# Recognizing the strand edges of a Pedobacter DUF4369 protein

An exposed β-strand offers backbone hydrogen bonds, but water already satisfies them. A partner must replace that water in good geometry while fitting its side chains among the neighbouring aromatic, aliphatic and charged groups. Here a 65-residue minibinder faces that problem on a DUF4369 domain-containing protein from Pedobacter. All structures and binding outcomes below are computed predictions, and none comes from an experiment.

Target sequence: MLLPRLFILQLTLLPFYAIAQYEVLPFGDVKRTPLTEIKYTDVTGSPYLFDYCVKGNVTLTNGKKYLVDSLKYNVIEDNLVFKSEDGALMHFAEPVKRFELAVKGSNPARFINGLPATKGFSSEAYFQILAEGKVTLLKKIRKEITESKQYGSAVTNKLINTTSSYFALKEEMLVKILPNKKTITALYGINDMQLDNYLKENKIDFKKDDDLYKLFTYLNR

Starting binder: EESKVIEFLVETSSGERRRLRATMREAARELARRFGLNEERVLERIRRLYRKGYKEGIALYAPEI

The predicted pose of the binder on its target:
């Protein structure tokens, strides 16, 4: 009789130790955090690429793909979030390798991480894909909070400033570029005359992402 | 920091929700066990969110097939 009770007690204690490492709580007791939004309450501008939710495609690092109805890309945090039906903003539990955001009247905005580290950016940074191929043209969008203080005021004004930079991925190297004729001839190892003909015939403006897409797509053939 | 208990809200693509009060590794292990996720990838993701400022509560979306 004593041995069976001691055996049963030891068995019950083992499950208690495993369960006591964490607590599973009922749904409905979790307070939705304004904390995801609080750190921007005194800031003019939006941390998001789009200040509204968009549909998109998401590819996780495990290769699984999902169509998601309500996405926002937080550019400051460099994170993709899902908006639940009750309005909660949620982070993907597994890392997102690639995502595409629907843009009304335009091609989707496409983003990828896992690129070689470069000055200022780890392999976890998301870059926008403008054109893929032998040389992949990429854009890094940045948002930064800048502060100013009015004379005689104790209040600091905070603004979100948006900038972007271009990058080229070639032969597994990611380098920052200024998209101009000199850089492009060096990237593709072509002469000026062939590039000049295309630029003139197609009226390429290096300041327009659509024109850069056309140019790099042509050169990647 | 690894020993700090954090509150997690987890939602799946089917709309199922679960709330946990756990350390980062405990939560990653439970999510991996419950939803067929990779524990180390989830843990790495949670650690990154914690470092970015989500120190009191983390809301996670776990799309599953």
């Amino acid at each position: 009789m004593l041995l069976p009770r001691l055996f049963i007690l030891q068995l019950t204690l083992l499950p208690f130790y495993a369960i006591a490492q964490y607590e599973v709580l009922p749904f409905g007791d979790v307070k939705r955090t304004p904390l995801t939004e609080i750190k921007y309450t005194d800031v003019t501008g939006s941390p998001y690429l789009f200040d509204y939710c968009v549909k998109g495609n998401v590819t996780l690092t495990n290769g699984k793909k999902y169509l998601v109805d309500s996405l926002k890309y937080n550019v400051i945090e460099d994170n993709l979030v899902f908006k639940s039906e009750d309005g909660a903003l949620m982070h993907f539990a597994e890392p997102v390798k690639r995502f595409e955001l629907a843009v009304k009247g335009s091609n989707p905005a496409r983003f990828i991480n896992g690129l070689p580290a470069t000055k200022g950016f780890s392999s976890e940074a998301y870059f926008q894909i403008l054109a893929e191929g032998k040389v992949t043209l990429l854009k890094k969008i940045r948002k930064e909070i800048t502060e100013s203080k009015q004379y005689g005021s104790a209040v600091t004004n905070k603004l979100i400033n948006t900038t972007s930079s271009y990058f080229a991925l070639k032969e597994e190297m990611l380098v920052k570029i200024l998209p101009n004729k000199k850089t492009i001839t060096a990237l593709y190892g072509i002469n000026d005359m062939q590039l000049d003909n295309y630029l003139k015939e197609n009226k390429i403006d290096f300041k327009k992402d659509d024109d850069l897409y056309k140019l790099f797509t042509y050169l990647n053939r | 920091e690894e020993s700090k208990v954090i509150e997690f809200l987890v939602e799946t693509s089917s709309g199922e929700r679960r709330r946990l009060r756990a350390t980062m590794r405990e939560a990653a292990r439970e999510l991996a066990r419950r939803f067929g996720l990779n524990e180390e990838r989830v843990l790495e993701r949670i650690r990154r969110l914690y470092r970015k400022g989500y120190k009191e509560g983390i809301a996670l979306y776990a799309p599953e097939i």

In the starting complex, binder strand 2 pairs with target Glu23 and Leu25, and strand 3 with target His91 and Ala93. Two binder helices add side-chain contacts. Each variant is made from, and compared with, the incumbent, the best design so far.

## Helix 2 and the pairing strands

Arg45Thr, in binder helix 2, is predicted to bind far more weakly. The arginine hydrogen-bonds to target Asn79 and the backbone of target Phe92, whereas the threonine variant cannot be placed reliably. A much shorter side chain plausibly gives up those bonds without adequate compensation in this setting.

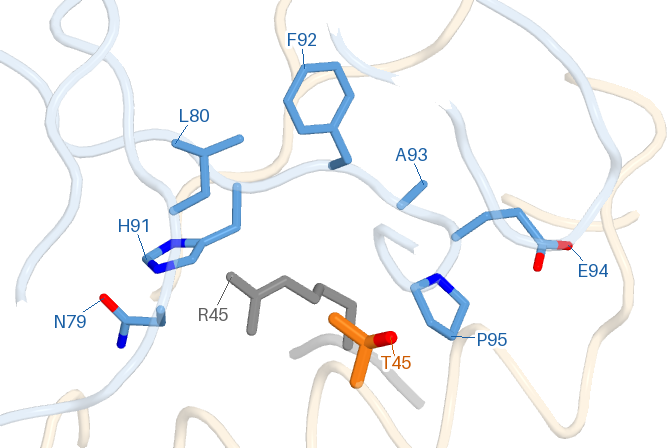
Arg45Thr, with the old side chain gray, the new one orange and target residues, including Asn79, Phe92 and Ala93, blue. The close-ups each come from a single predicted structure, whose polar contacts are dashed; the text counts only contacts that most of the models share.

Together, Glu11Trp, Arg45Tyr, Tyr61Leu and Glu64Tyr underperform severely in silico. In the incumbent, Glu11 on strand 1 hydrogen-bonds to target Ser84 and meets target Met90, while Tyr61 on strand 3 lies against target Phe82 and Phe92. Binder loop residue Glu64 only grazes target Tyr66. The variant yields no dependable complex. Lost aromatic packing or lost hydrogen bonds, including those of binder Arg45, could be responsible, but no single change can be blamed.

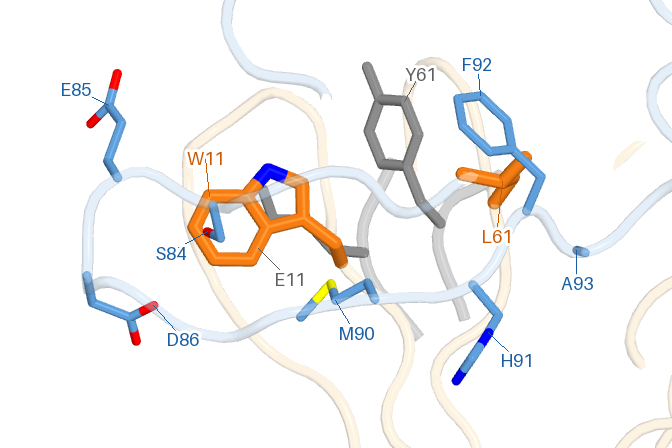
Tyr61Leu and Glu11Trp, overlaid on the earlier pose, with target Ser84, Met90 and Phe92.

With Arg18Val, on strand 2, the binder is less likely to bind, by the model. The arginine rests against target Val24, and the variant's position on the target is uncertain. Valine generally suits strands, but here it may not replace the contact made by arginine's long chain. The starting design remains the incumbent.

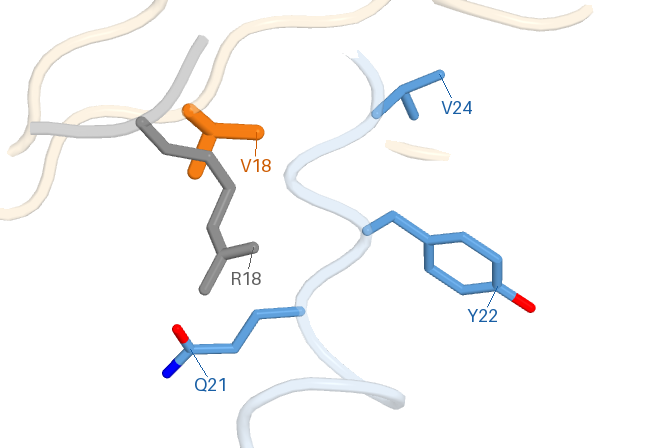
Arg18Val beside target Gln21, Tyr22 and Val24.

## The surface around target Ala93

Val42Leu, in helix 2, is predicted to bind far more tightly and becomes the incumbent. Valine scarcely reaches target Ala93, while leucine, one carbon larger, settles against it, probably filling a nonpolar gap. Elsewhere, binder Glu44 no longer sits near the like-charged target Glu124, which may also help, and binder Arg45 loses its hydrogen bond to target Asn79.

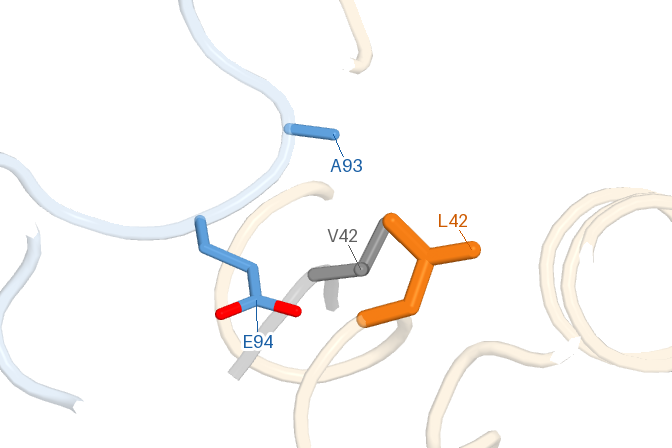
Val42Leu beside target Ala93 and Glu94.

At the same position, Leu42Met is predicted to impair binding greatly. Leucine's contact with target Ala93 gives way to a complex too uncertain to interpret. Since methionine is also nonpolar, shape seems to matter: its flexible, unbranched chain may fit less well than branched leucine or valine.

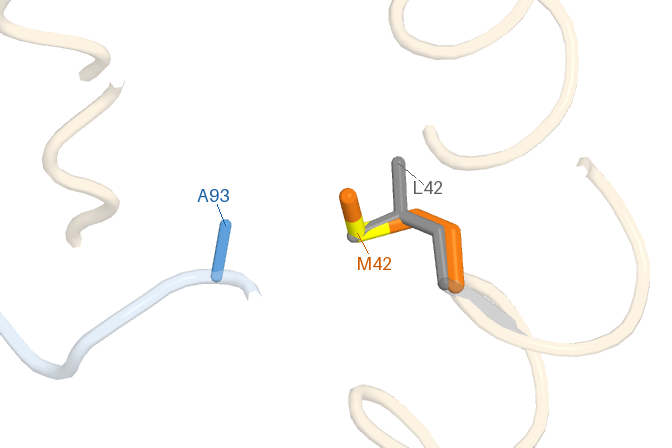
Leu42Met, superimposed on the earlier pose, near target Ala93.

## Strands 1 and 2 and helix 1

Leu9Ile, on strand 1, is predicted to be highly damaging. In the incumbent, leucine nestles against target Leu35 and Met90, but no trustworthy arrangement emerges with isoleucine. The two are isomers, so moving the branch toward the backbone presumably spoils the fit to this nonpolar patch or within the binder itself.

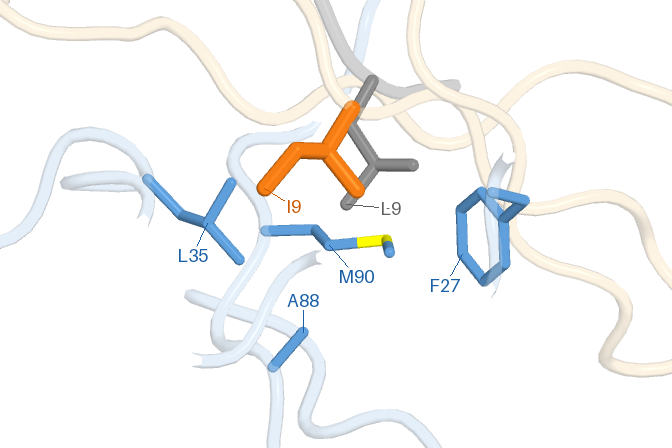
Leu9Ile, overlaid on the earlier pose, among target Phe27, Leu35, Ala88 and Met90.

The helix 1 change Glu30Gln underperforms by a wide margin in silico. Glutamate both hydrogen-bonds to and leans on target Tyr22, whereas neutral glutamine keeps no consistent target contact. Binder Arg19 and Arg21 also lose their backbone bonds to target Leu25 and Glu23, respectively, and the salt bridge from Arg21 to Glu23 disappears. This suggests that the helix position helps hold strand 2 against the target.

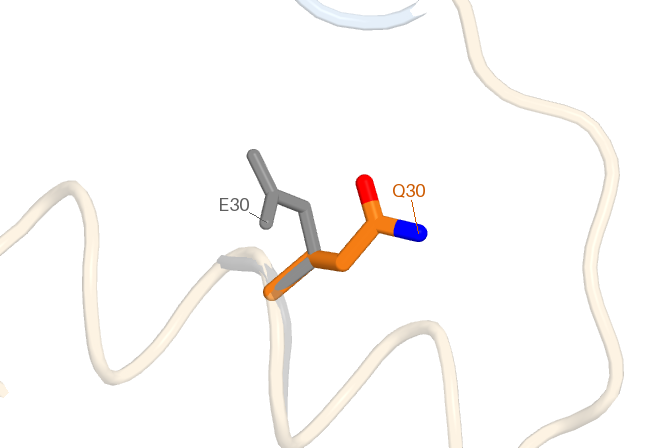
Glu30Gln, with the old binder superimposed on the new pose and no target residue near enough to draw.

Leu20Asn makes binding much less likely, by the model. This strand 2 leucine lies against target Tyr22 in the incumbent, and the asparagine variant finds no convincing placement. A small polar amide, costly to strip of water, is probably a poor substitute for hydrocarbon beside the ring.

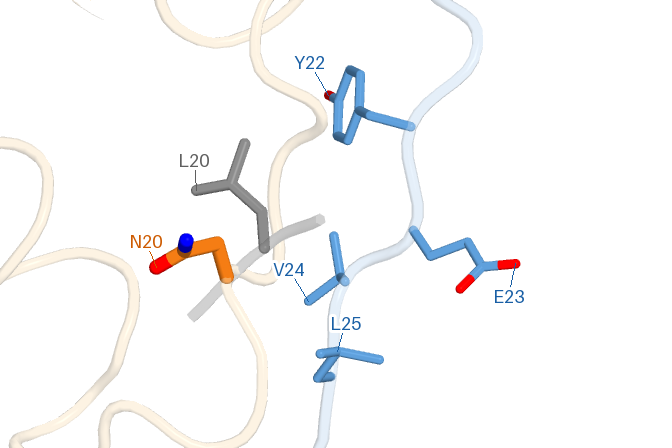
Leu20Asn, overlaid on the earlier pose, along target Tyr22, Glu23, Val24 and Leu25.

Glu30Asp, which shortens the helix 1 side chain but keeps its charge, is predicted to bind far more weakly. Aspartate retains both the hydrogen bond and the packing with target Tyr22. Binder Arg41 even gains contact with target Pro95, and binder Glu64 a backbone hydrogen bond to target Tyr66. As with glutamine, however, the backbone bond between binder Arg21 and target Glu23 is lost. Reaching the tyrosine with a shorter arm may strain the strand pairing.

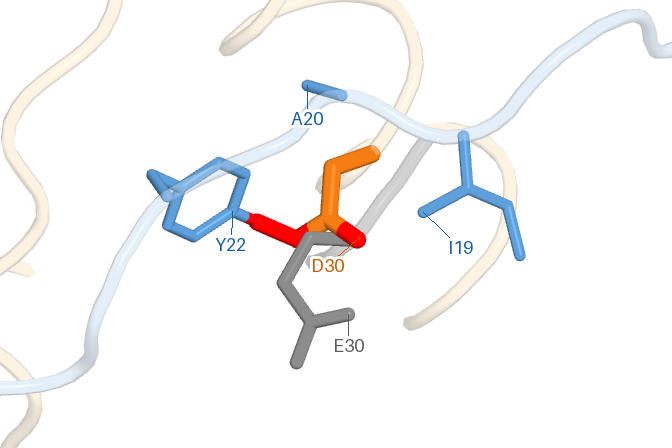
Glu30Asp near target Ile19, Ala20 and Tyr22.

On strand 2 itself, Arg19Pro is predicted to impair binding severely. Arginine pairs through its backbone with target Leu25 and contacts target Leu25, Phe27 and Val30. No reliable complex is obtained with proline, which lacks an amide hydrogen and distorts strands, making it a likely obstacle to such pairing.

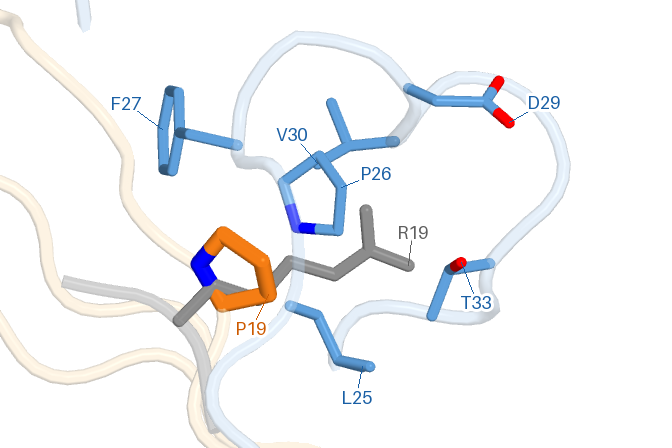
Arg19Pro, superimposed on the earlier pose, with target Leu25, Phe27 and Val30.

## Strand 3 and helix 2

Ile58Arg, on strand 3, underperforms the incumbent greatly in silico. Isoleucine sits against target Thr36, while the arginine variant has no well-defined binding mode. A long, charged side chain may be hard to accommodate where a compact, strand-favoring one fits.

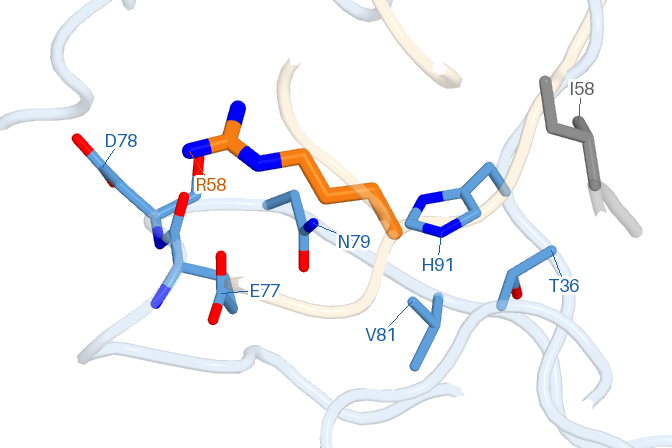
Ile58Arg, overlaid on the earlier pose, near target Thr36, Glu77 and His91.

The combination of Arg45Ala, Glu56Gln, Leu60Lys and Ala62Ser is predicted to be very damaging. In the incumbent, Arg45 bonds to the backbone of target Phe92 and contacts target Pro95, and Leu60 lies against target His91 and Ala93. Binder Glu56 and Ala62 merely brush target Pro34 and Ala93, respectively. The variant cannot be positioned with confidence. Truncating the arginine and putting a charge in place of the leucine are plausible causes, though neither is tested alone.

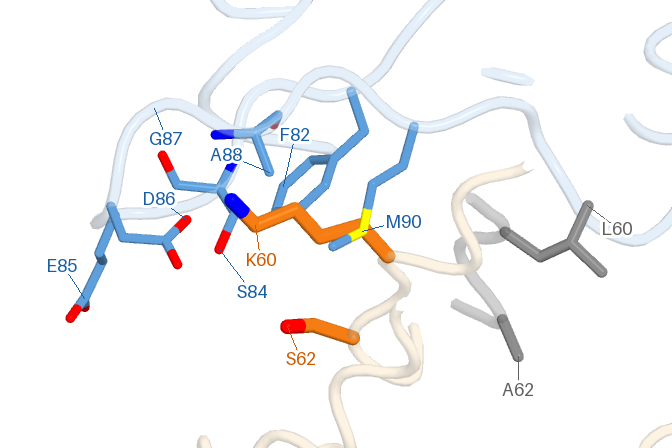
Leu60Lys and Ala62Ser, superimposed on the earlier pose, with target Phe82, Ser84, Asp86 and Met90.

With Leu49Lys in helix 2, the binder is expected to bind much more weakly. Leucine rests on target His91, and the model offers no credible placement for the lysine variant. Because that histidine also pairs with binder strand 3, lysine may bring a charge into a sheltered spot. The incumbent still carries only Val42Leu.

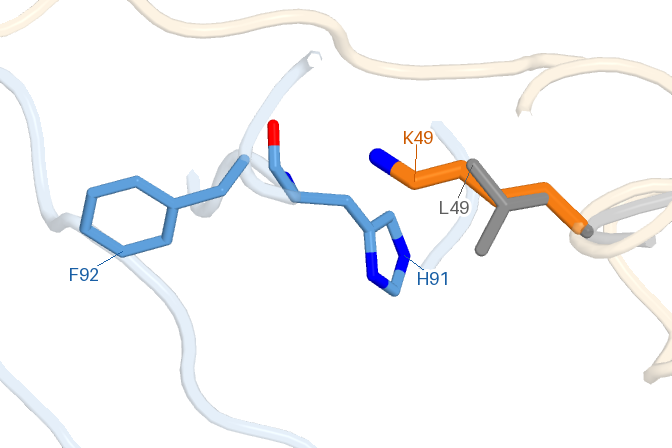
Leu49Lys, overlaid on the earlier pose, beside target His91 and Phe92.

Ala62Ile, on strand 3, is predicted to improve binding greatly and joins Leu42 in the incumbent. Both alanine and isoleucine make only glancing contact with target Ala93, so the contacts do not explain the gain. Isoleucine might steady the strand or improve packing inside the binder.

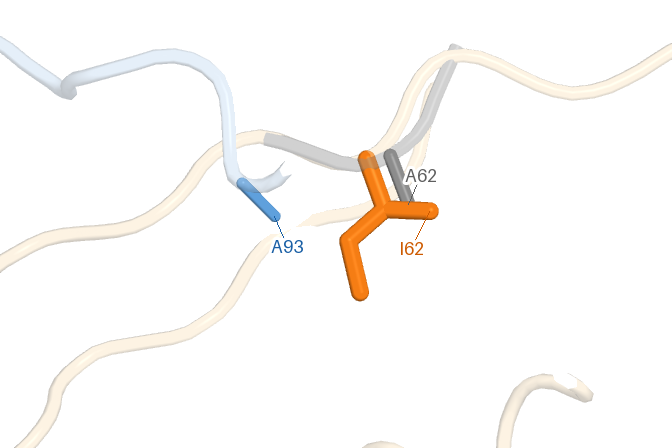
Ala62Ile beside target Ala93.

A variant combining Glu1Asp, Arg18Val, Leu42Val and Arg45Thr outperforms the incumbent in silico and replaces it. Binder position 1 has no lasting target contact before or after, and position 18 trades a faint touch on target Phe27 for one on target Val24. Binder Val42 only skims target Ala93 and Glu94, but Thr45 now rests on Ala93 and hydrogen-bonds to its backbone, replacing arginine's bond to target Phe92.

Nearby, binder Asn38 gains a backbone hydrogen bond to target Glu94, and binder Arg41 gains contacts with target Asn62 and Glu94. Binder Glu30 loses its hydrogen bond to target Tyr22. Arg18Val and Arg45Thr are each unfavorable alone in the starting design, so context evidently matters. Threonine and the smaller valine may let helix 2 seat differently when Ile62 is present, but the individual contributions cannot be separated.

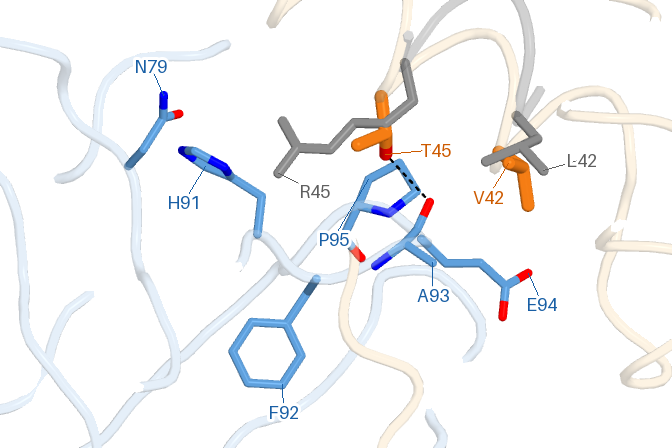
Arg45Thr and Leu42Val with target Phe92, Ala93, Glu94 and Pro95.

## The whole interface

This variant is the best overall and is predicted to bind far more tightly than the start. It carries Glu1Asp, Arg18Val, Arg45Thr and Ala62Ile, with valine again at position 42.

Final binder: DESKVIEFLVETSSGERVRLRATMREAARELARRFGLNEERVLETIRRLYRKGYKEGIALYIPEI

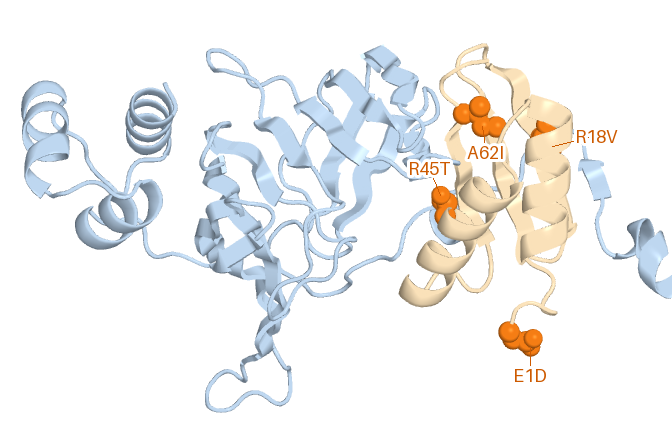
The final complex, with the target pale blue, the binder pale orange and side chains that differ from the start as orange spheres.

The predictions favor a binder that pairs with both target strands: binder Arg19 and Arg21 with target Leu25 and Glu23, and binder Ala59 and Tyr61 with target His91 and Ala93. Around these backbone bonds they favor well-shaped nonpolar side chains, with leucine at binder positions 9, 20 and 49 and isoleucine at 58 and 62. Binder Leu60 against target His91 and Ala93, and Tyr61 against target Phe82 and Phe92, also appear useful, although they are changed only in combinations. At binder position 30, glutamate is preferred over both of its close relatives.

Facing target Ala93, binder positions 42 and 45 are best chosen together: leucine is favored over valine alongside Arg45, while valine with threonine serves in the best design. The predictions argue against proline in the paired stretch of strand 2, against polar or charged replacements at binder positions 20, 49 and 58, and against assuming that a conservative change, such as isoleucine at 9 or methionine at 42, will be tolerated.